# Designing a minibinder against a Streptomyces carrier domain protein

The starting design is an 85-residue minibinder, modelled with its third and fourth helices against a carrier domain-containing protein from Streptomyces.

Target: MTNAAPAENAENAGNAGTAAIAEIWQEVLGVPVTEDDDFFALGGQSLAAMEVVAAVRRRLGITVRVRVLLEHPVLADFTARLAELGQSDGTR

Starting design: SSEIDEYIRMAERFVDRHEDNPDKDAMADALRDLIEAVKDKDEKLATKFEVFLDALEDGMPPRTVVKIMKELLEFLKRKRRAARQ

The two are predicted to dock like this:
Amino acid sequence: MTNAAPAENAENAGNAGTAAIAEIWQEVLGVPVTEDDDFFALGGQSLAAMEVVAAVRRRLGITVRVRVLLEHPVLADFTARLAELGQSDGTR
Amino acid sequence: SSEIDEYIRMAERFVDRHEDNPDKDAMADALRDLIEAVKDKDEKLATKFEVFLDALEDGMPPRTVVKIMKELLEFLKRKRRAARQ
């Protein structure tokens, strides 16, 4: 517990979120995913985007809108945006 | 499973009702009713309907929301068929 200081918790949430988000993308798209991959370049479409967003809400507790994925389609960018939402202002 | 069959029936009803006359307000009301009907039974399904509702309210054209629901319906039917093989 002492190793889980607030700053480390924020970092761990971001890192755990990256791995969890990549796993969600892989499950929905059916292909291996790396942080530099673009969702639509991997064959993602609007239905898959809706499924990813639903899974992110359920698994990570982040109330993300599908618009965020559409505007930030590279995994690293999407993950960074989610970390911001989960850390400081989760309503946006 | 009964969960996939329930998703199929709900998606079919939504598409049948809204395909020929997509309307933001009617569809938002229908999605709210669906969320209320399933939230205590199936949280995963409720979350999916919430994502559709939010997309509609965020300005996704109603016709597009119906189209994506039709894609979901077809995907679920394929998944059910494959599982029966």

Binder Val51 and Phe52 rest on target Met50, and binder Ile68, Glu71 and Leu72 on target Leu47. Nearby, binder Glu43, Lys48, Asp54 and Asp58 form salt bridges with the target.

Every structure and binding effect here is a computed prediction, not a measurement. Each candidate swaps binder residues in the parent sequence, the best design so far.

## 1. Asp54 to Glu

True or false: Asp54 to Glu costs the binder some predicted binding.

Result: True, and the loss is large. On helix 3, Asp54 bridges target Arg57 and Arg65. Glu keeps the charge but loses the Arg65 bridge, while binder Val51 leaves Arg57 and binder Glu50 pairs with it. The extra carbon probably misplaces the carboxylate.

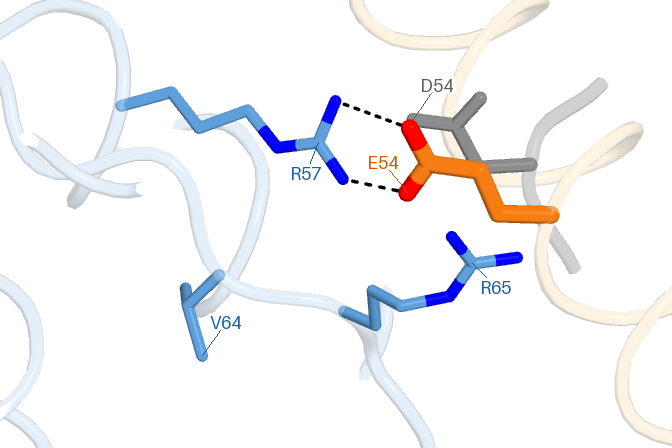
Asp54 to Glu, with the old side chain gray, the new one orange, and target Arg57, Val64 and Arg65 blue. Each close-up shows one of several predicted models, with close polar atoms joined by dashes; the text follows the consensus of the predictions, so the two can differ.

## 2. Asp42 to Ser

What is the likely effect of Asp42 to Ser?

Result: Likely a gain in binding. Neither side chain at this loop position steadily touches the target. Binder Glu43 loses its bridge to target Arg58, and binder Glu71 eases off target Leu47, so the contacts do not explain the gain. Ser42 joins the parent sequence.

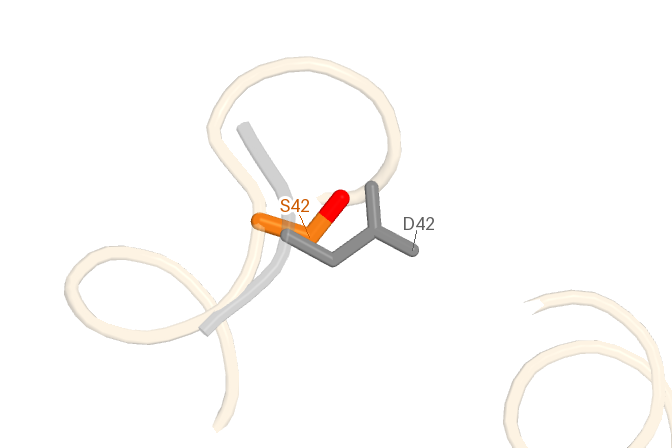
Asp42 to Ser, with no target residue near enough to draw.

## 3. Glu50 to Asp and Asp58 to Arg

Do Glu50 to Asp and Asp58 to Arg give better affinity than the parent sequence has?

Result: No, far poorer predicted affinity. In the parent, these helix 3 residues graze target Arg57 and bridge target Arg65, respectively. The candidate cannot be placed reliably. Arginine facing arginine could repel, but either swap may contribute.

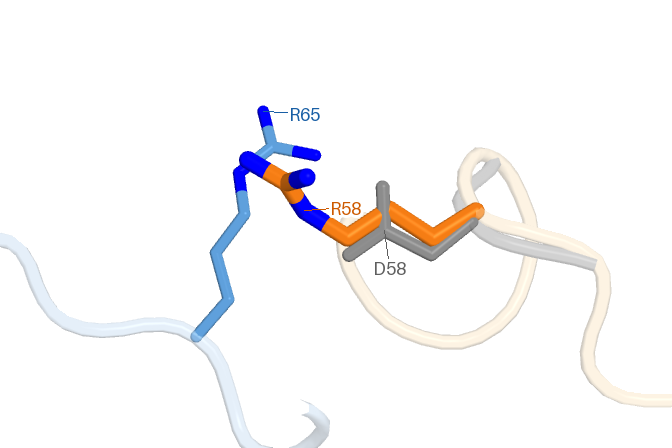
Asp58 to Arg near target Arg65, with the candidate overlaid on the parent's pose.

## 4. Glu71 to Ser

Does Glu71 to Ser improve or worsen binding?

Result: It is predicted to worsen it. Glu and Ser both just brush target Leu47 from helix 4, leaving the decline unexplained by contacts. Serine's weaker preference for helices may matter.

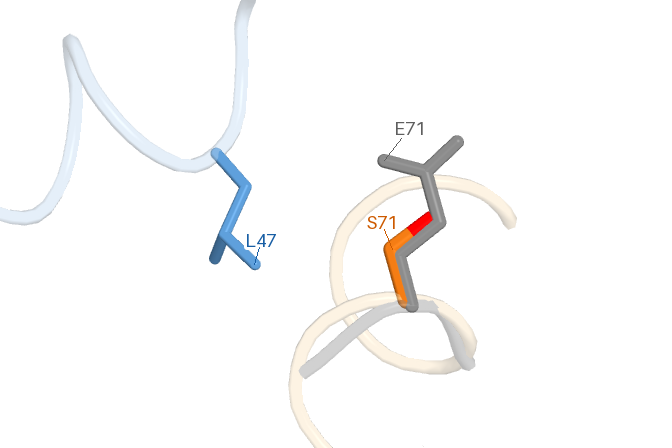
Glu71 to Ser beside target Leu47.

## 5. Asp54 to Leu

How should Asp54 to Leu rank against the parent sequence?

Result: Far below it in predicted binding. No dependable pose emerges. Leucine is similar in shape to aspartate but cannot form salt bridges with target Arg57 and Arg65, which suggests that charge matters here as well as length.

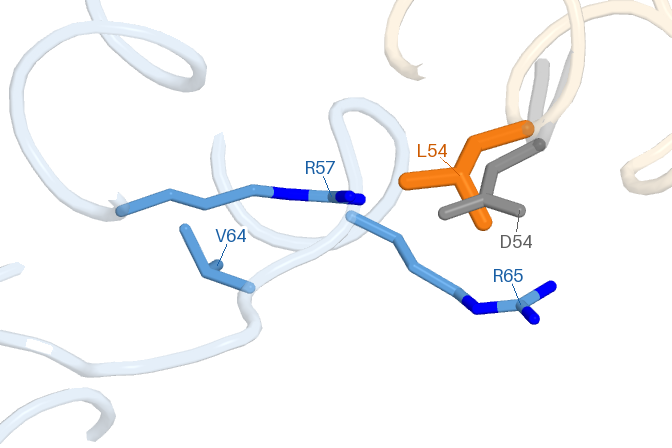
Asp54 to Leu, overlaid on the parent's pose, with target Arg57, Val64 and Arg65.

## 6. Glu71 to Phe

True or false: Glu71 to Phe weakens predicted binding.

Result: True, severely. Glu71 only skims target Leu47, and with Phe the binder's placement becomes uncertain. A rigid ring may fit poorly at this edge, even beside a hydrophobic residue.

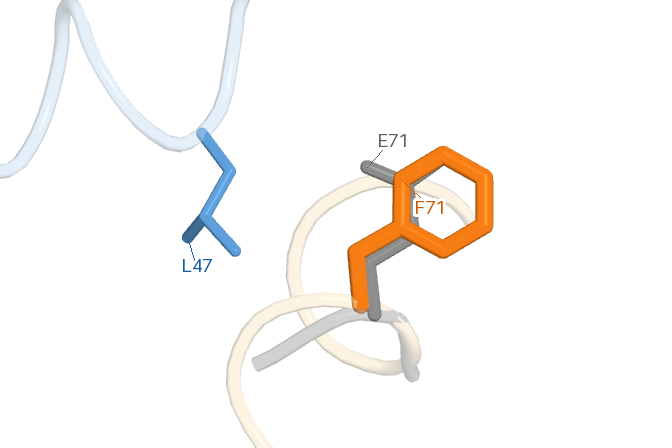
Glu71 to Phe near target Leu47, overlaid on the parent's pose.

## 7. Thr47 to Trp and Asp54 to Gln

What is the likely effect of Thr47 to Trp with Asp54 to Gln?

Result: Likely a large loss in binding. Thr47, on helix 3, nestles against target Ala54, Arg57 and Arg58; Trp trades Arg57 for Ala55. Gln54 touches target Ala54 and Arg57 but forms no salt bridge. The pose shifts, taking binder Val51 off target Val53 and Ala54. Added bulk, lost charge or both could be responsible.

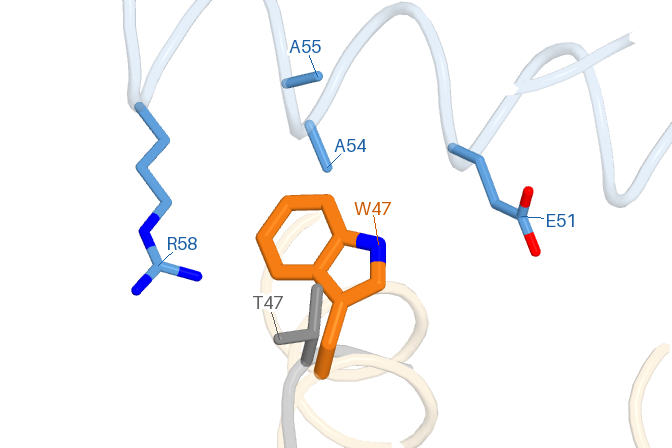
Thr47 to Trp among target Glu51, Ala54, Ala55 and Arg58, with the parent overlaid on the new pose.

## 8. Asp58 to Tyr

Does Asp58 to Tyr give better affinity than the parent sequence has?

Result: No, much poorer predicted affinity. Asp58 lies against target Arg65 and pairs with its charge. Tyrosine can stack on arginine, yet this candidate finds no reliable pose, suggesting that a ring cannot replace the salt bridge.

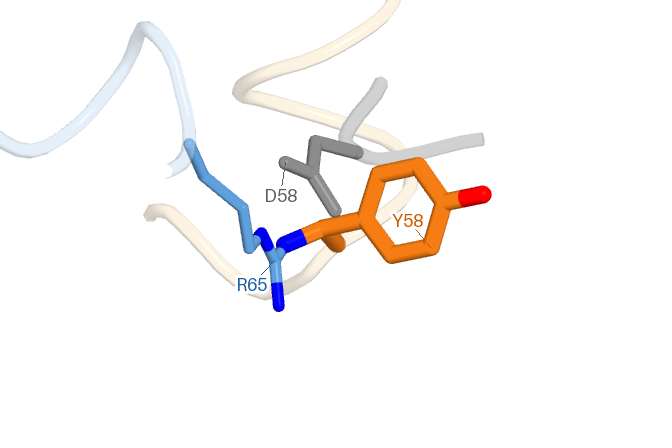
Asp58 to Tyr beside target Arg65.

## 9. Asp58 to Ser

Does Asp58 to Ser improve or worsen binding?

Result: It is predicted to worsen it greatly. The pose is again uncertain. Serine is small and tyrosine large, so the likely common cause is the missing negative charge opposite target Arg65.

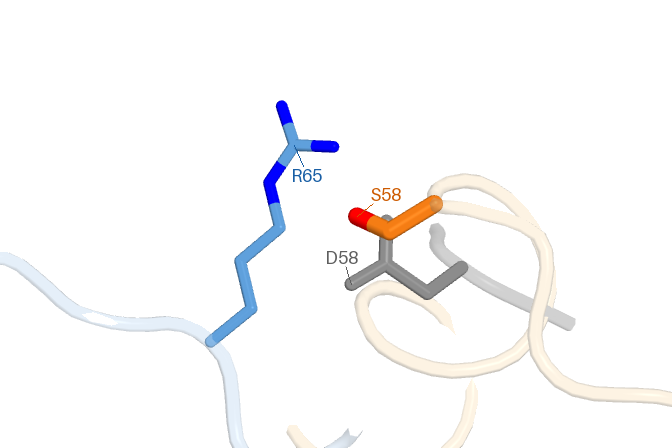
Asp58 to Ser beside target Arg65.

## 10. Phe52 to Met

How should Phe52 to Met rank against the parent sequence?

Result: Far below it in predicted binding. Both side chains reach target Met50 from helix 3. However, binder Ala55 loses Met50 and binder Ile68 loses target Leu47, even as binder Glu71 gains packing and a backbone hydrogen bond there. The ring may brace this hydrophobic patch better than a flexible chain.

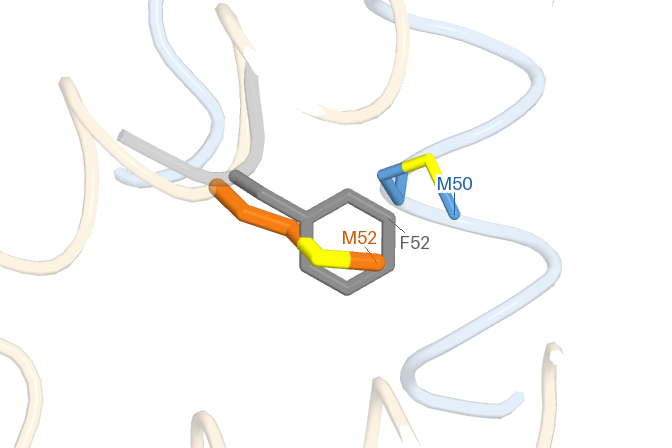
Phe52 to Met against target Met50.

## 11. Lys44 to Asp

True or false: Lys44 to Asp costs the binder some predicted binding.

Result: False; it gains binding in the prediction. On helix 3, Lys44 lies against target Arg58, positive beside positive. Asp forms a salt bridge instead, and binder Glu43 regains its own to Arg58. Attraction plausibly replaces repulsion. Asp44 is carried forward.

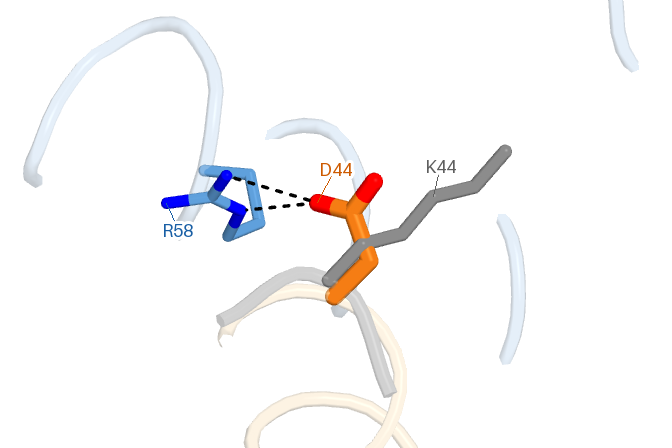
Lys44 to Asp beside target Arg58.

## 12. Glu71 to Gln

What is the likely effect of Glu71 to Gln?

Result: Likely no real change in binding. Glu71 now grazes target Gln45 and Leu47, and Gln grazes only Leu47. A polar side chain of this length apparently serves without a charge. The parent keeps Glu71.

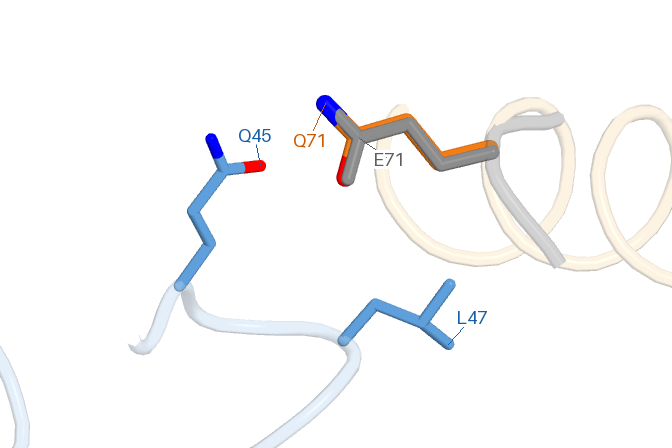
Glu71 to Gln near target Gln45 and Leu47.

## 13. Glu50 to Lys and Asp58 to Glu

Do Glu50 to Lys and Asp58 to Glu give better affinity than the parent sequence has?

Result: No, poorer predicted affinity. Glu58 preserves the packing and salt bridge with target Arg65, while Lys50 puts a positive charge near target Arg57, which Glu50 only brushed. Repulsion is a plausible cause, though the longer acid may also cost something.

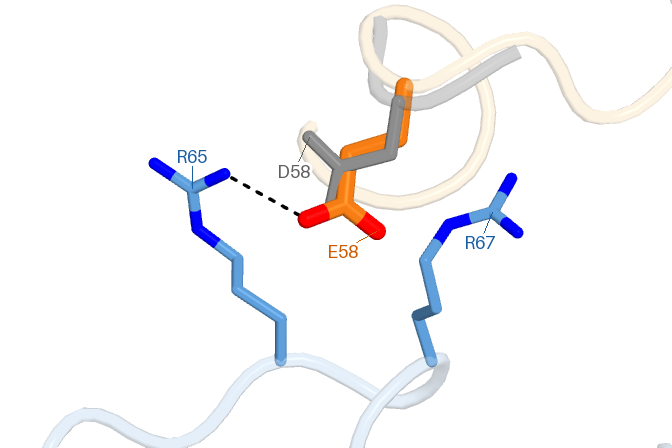
Asp58 to Glu with target Arg65 and Arg67.

## 14. Ile68 to Val

Does Ile68 to Val improve or worsen binding?

Result: Neither; the prediction looks neutral. Valine keeps this helix 4 position against target Ser46 and Leu47 and adds Met50. Binder Met60 also meets Met50 as binder Ala55 leaves it. A smaller branched side chain seems tolerated, but Ile68 stays.

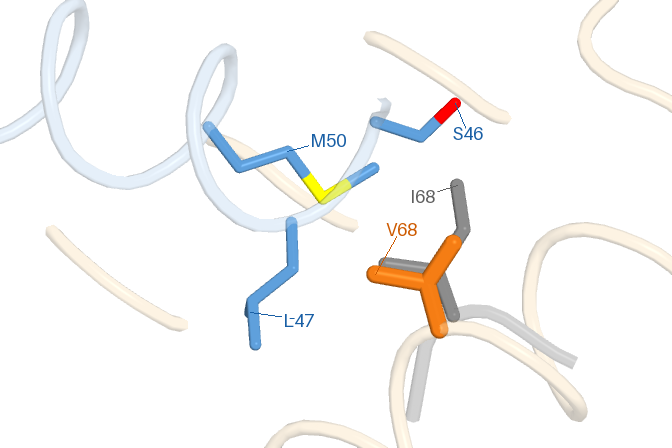
Ile68 to Val against target Ser46, Leu47 and Met50.

## 15. Asp54 to Gln and Gly59 to Glu

How should Asp54 to Gln with Gly59 to Glu rank against the parent sequence?

Result: Far below it in predicted binding. Gln54 still touches target Arg65, but the bridges to it and Arg57 vanish, and binder Val51 leaves Arg57. Loop position 59 makes no lasting target contact either way. Lost charge fits the other swaps at 54, although replacing a flexible glycine could also hurt.

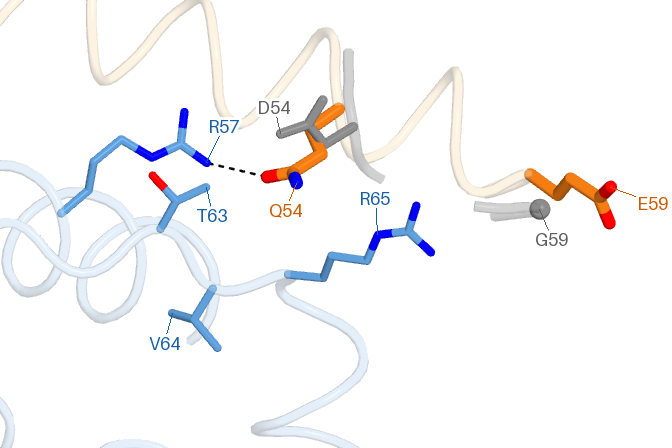
Asp54 to Gln and Gly59 to Glu, with target Arg57, Thr63, Val64 and Arg65.

## 16. Ile68 to Phe

True or false: Ile68 to Phe weakens predicted binding.

Result: True, by a wide margin. Phe keeps target Ser46 and reaches Met50 but gives up Leu47. Binder Leu72 also loses Leu47, and binder Ala55 loses Met50, though binder Glu71 gains a hydrogen bond to Leu47's backbone. The ring seems too bulky for a space that suits Ile or Val.

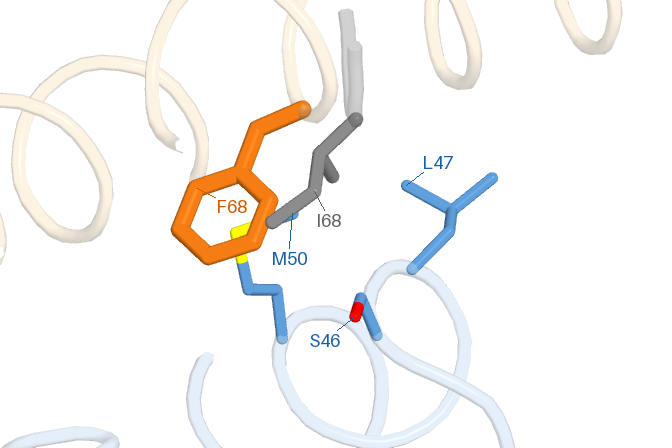
Ile68 to Phe against target Ser46, Leu47 and Met50.

## 17. Glu71 to Trp

What is the likely effect of Glu71 to Trp?

Result: Likely a large loss in binding. Trp presses on target Gln45 and Leu47, which Glu merely skims, so the added contact does not explain the outcome. Together with the Phe candidate, it suggests that aromatic bulk is unwelcome here.

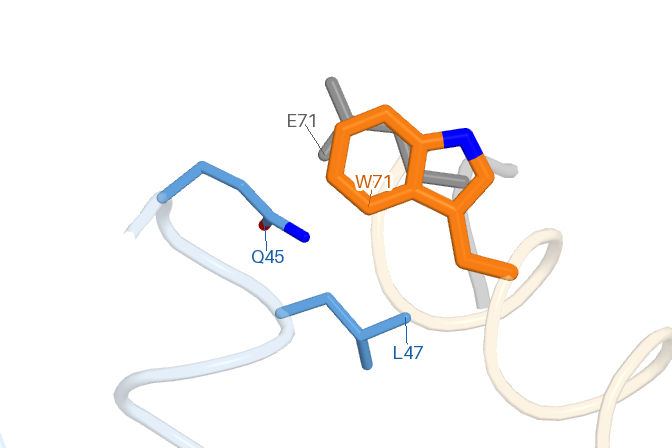
Glu71 to Trp against target Gln45 and Leu47.

## 18. Met10 to Leu and Phe75 to Lys

Do Met10 to Leu and Phe75 to Lys give better affinity than the parent sequence has?

Result: Yes, better predicted affinity. Position 10, on helix 1, has no steady target contact before or after. On helix 4, Phe75 hardly reaches target Leu47, whereas Lys lies along target Glu51 and forms a salt bridge, as binder Lys48 loses its own to Glu51. The new pairing may help, but neither swap is tested alone. Both are kept.

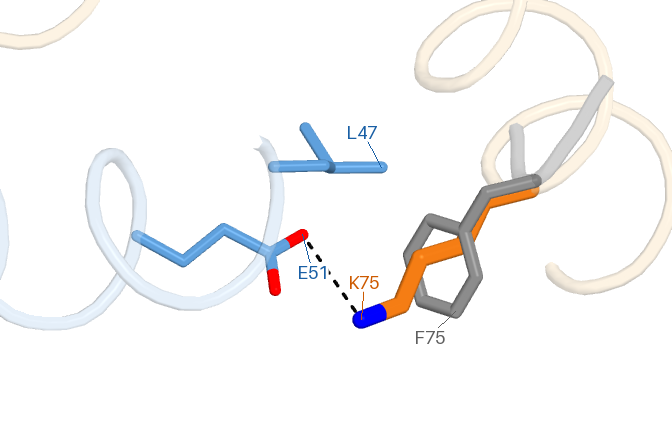
Phe75 to Lys with target Leu47 and Glu51.

## The final design and what the target wants

The best design combines Met10 to Leu, Asp42 to Ser, Lys44 to Asp and Phe75 to Lys. Its predicted binding is far better than the starting design's, and its interface is modelled with confidence.

Final design: SSEIDEYIRLAERFVDRHEDNPDKDAMADALRDLIEAVKDKSEDLATKFEVFLDALEDGMPPRTVVKIMKELLEKLKRKRRAARQ

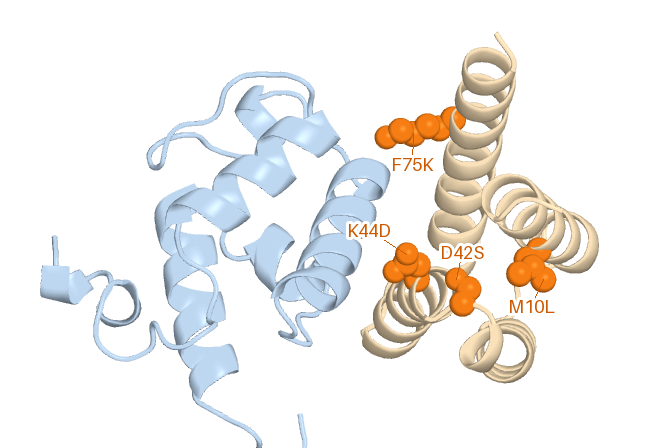
The final complex, with the target pale blue, the binder pale orange and the swapped side chains as orange spheres.

The predictions favor acids along binder helix 3, facing the target's arginines: Glu43 and Asp44 opposite Arg58, Asp54 between Arg57 and Arg65, and Asp58 opposite Arg65. Position 54 appears to need aspartate's short reach as well as its charge. Binder Lys75 complements target Glu51, though its benefit is seen only alongside Leu10.

They also favor closely fitted packing, with binder Thr47 and Val51 around target Ala54, binder Phe52 and Ala55 on target Met50, and binder Leu72 plus Ile or Val at 68 on target Leu47. Binder position 71 prefers Glu or Gln, and loop position 42 prefers Ser to Asp for no evident reason.

The predictions argue against removing the acids at binder positions 54 and 58, placing positive charges beside the target's arginines, exchanging Phe52 for Met, shortening 71 to Ser, or putting aromatic rings at 68 or 71.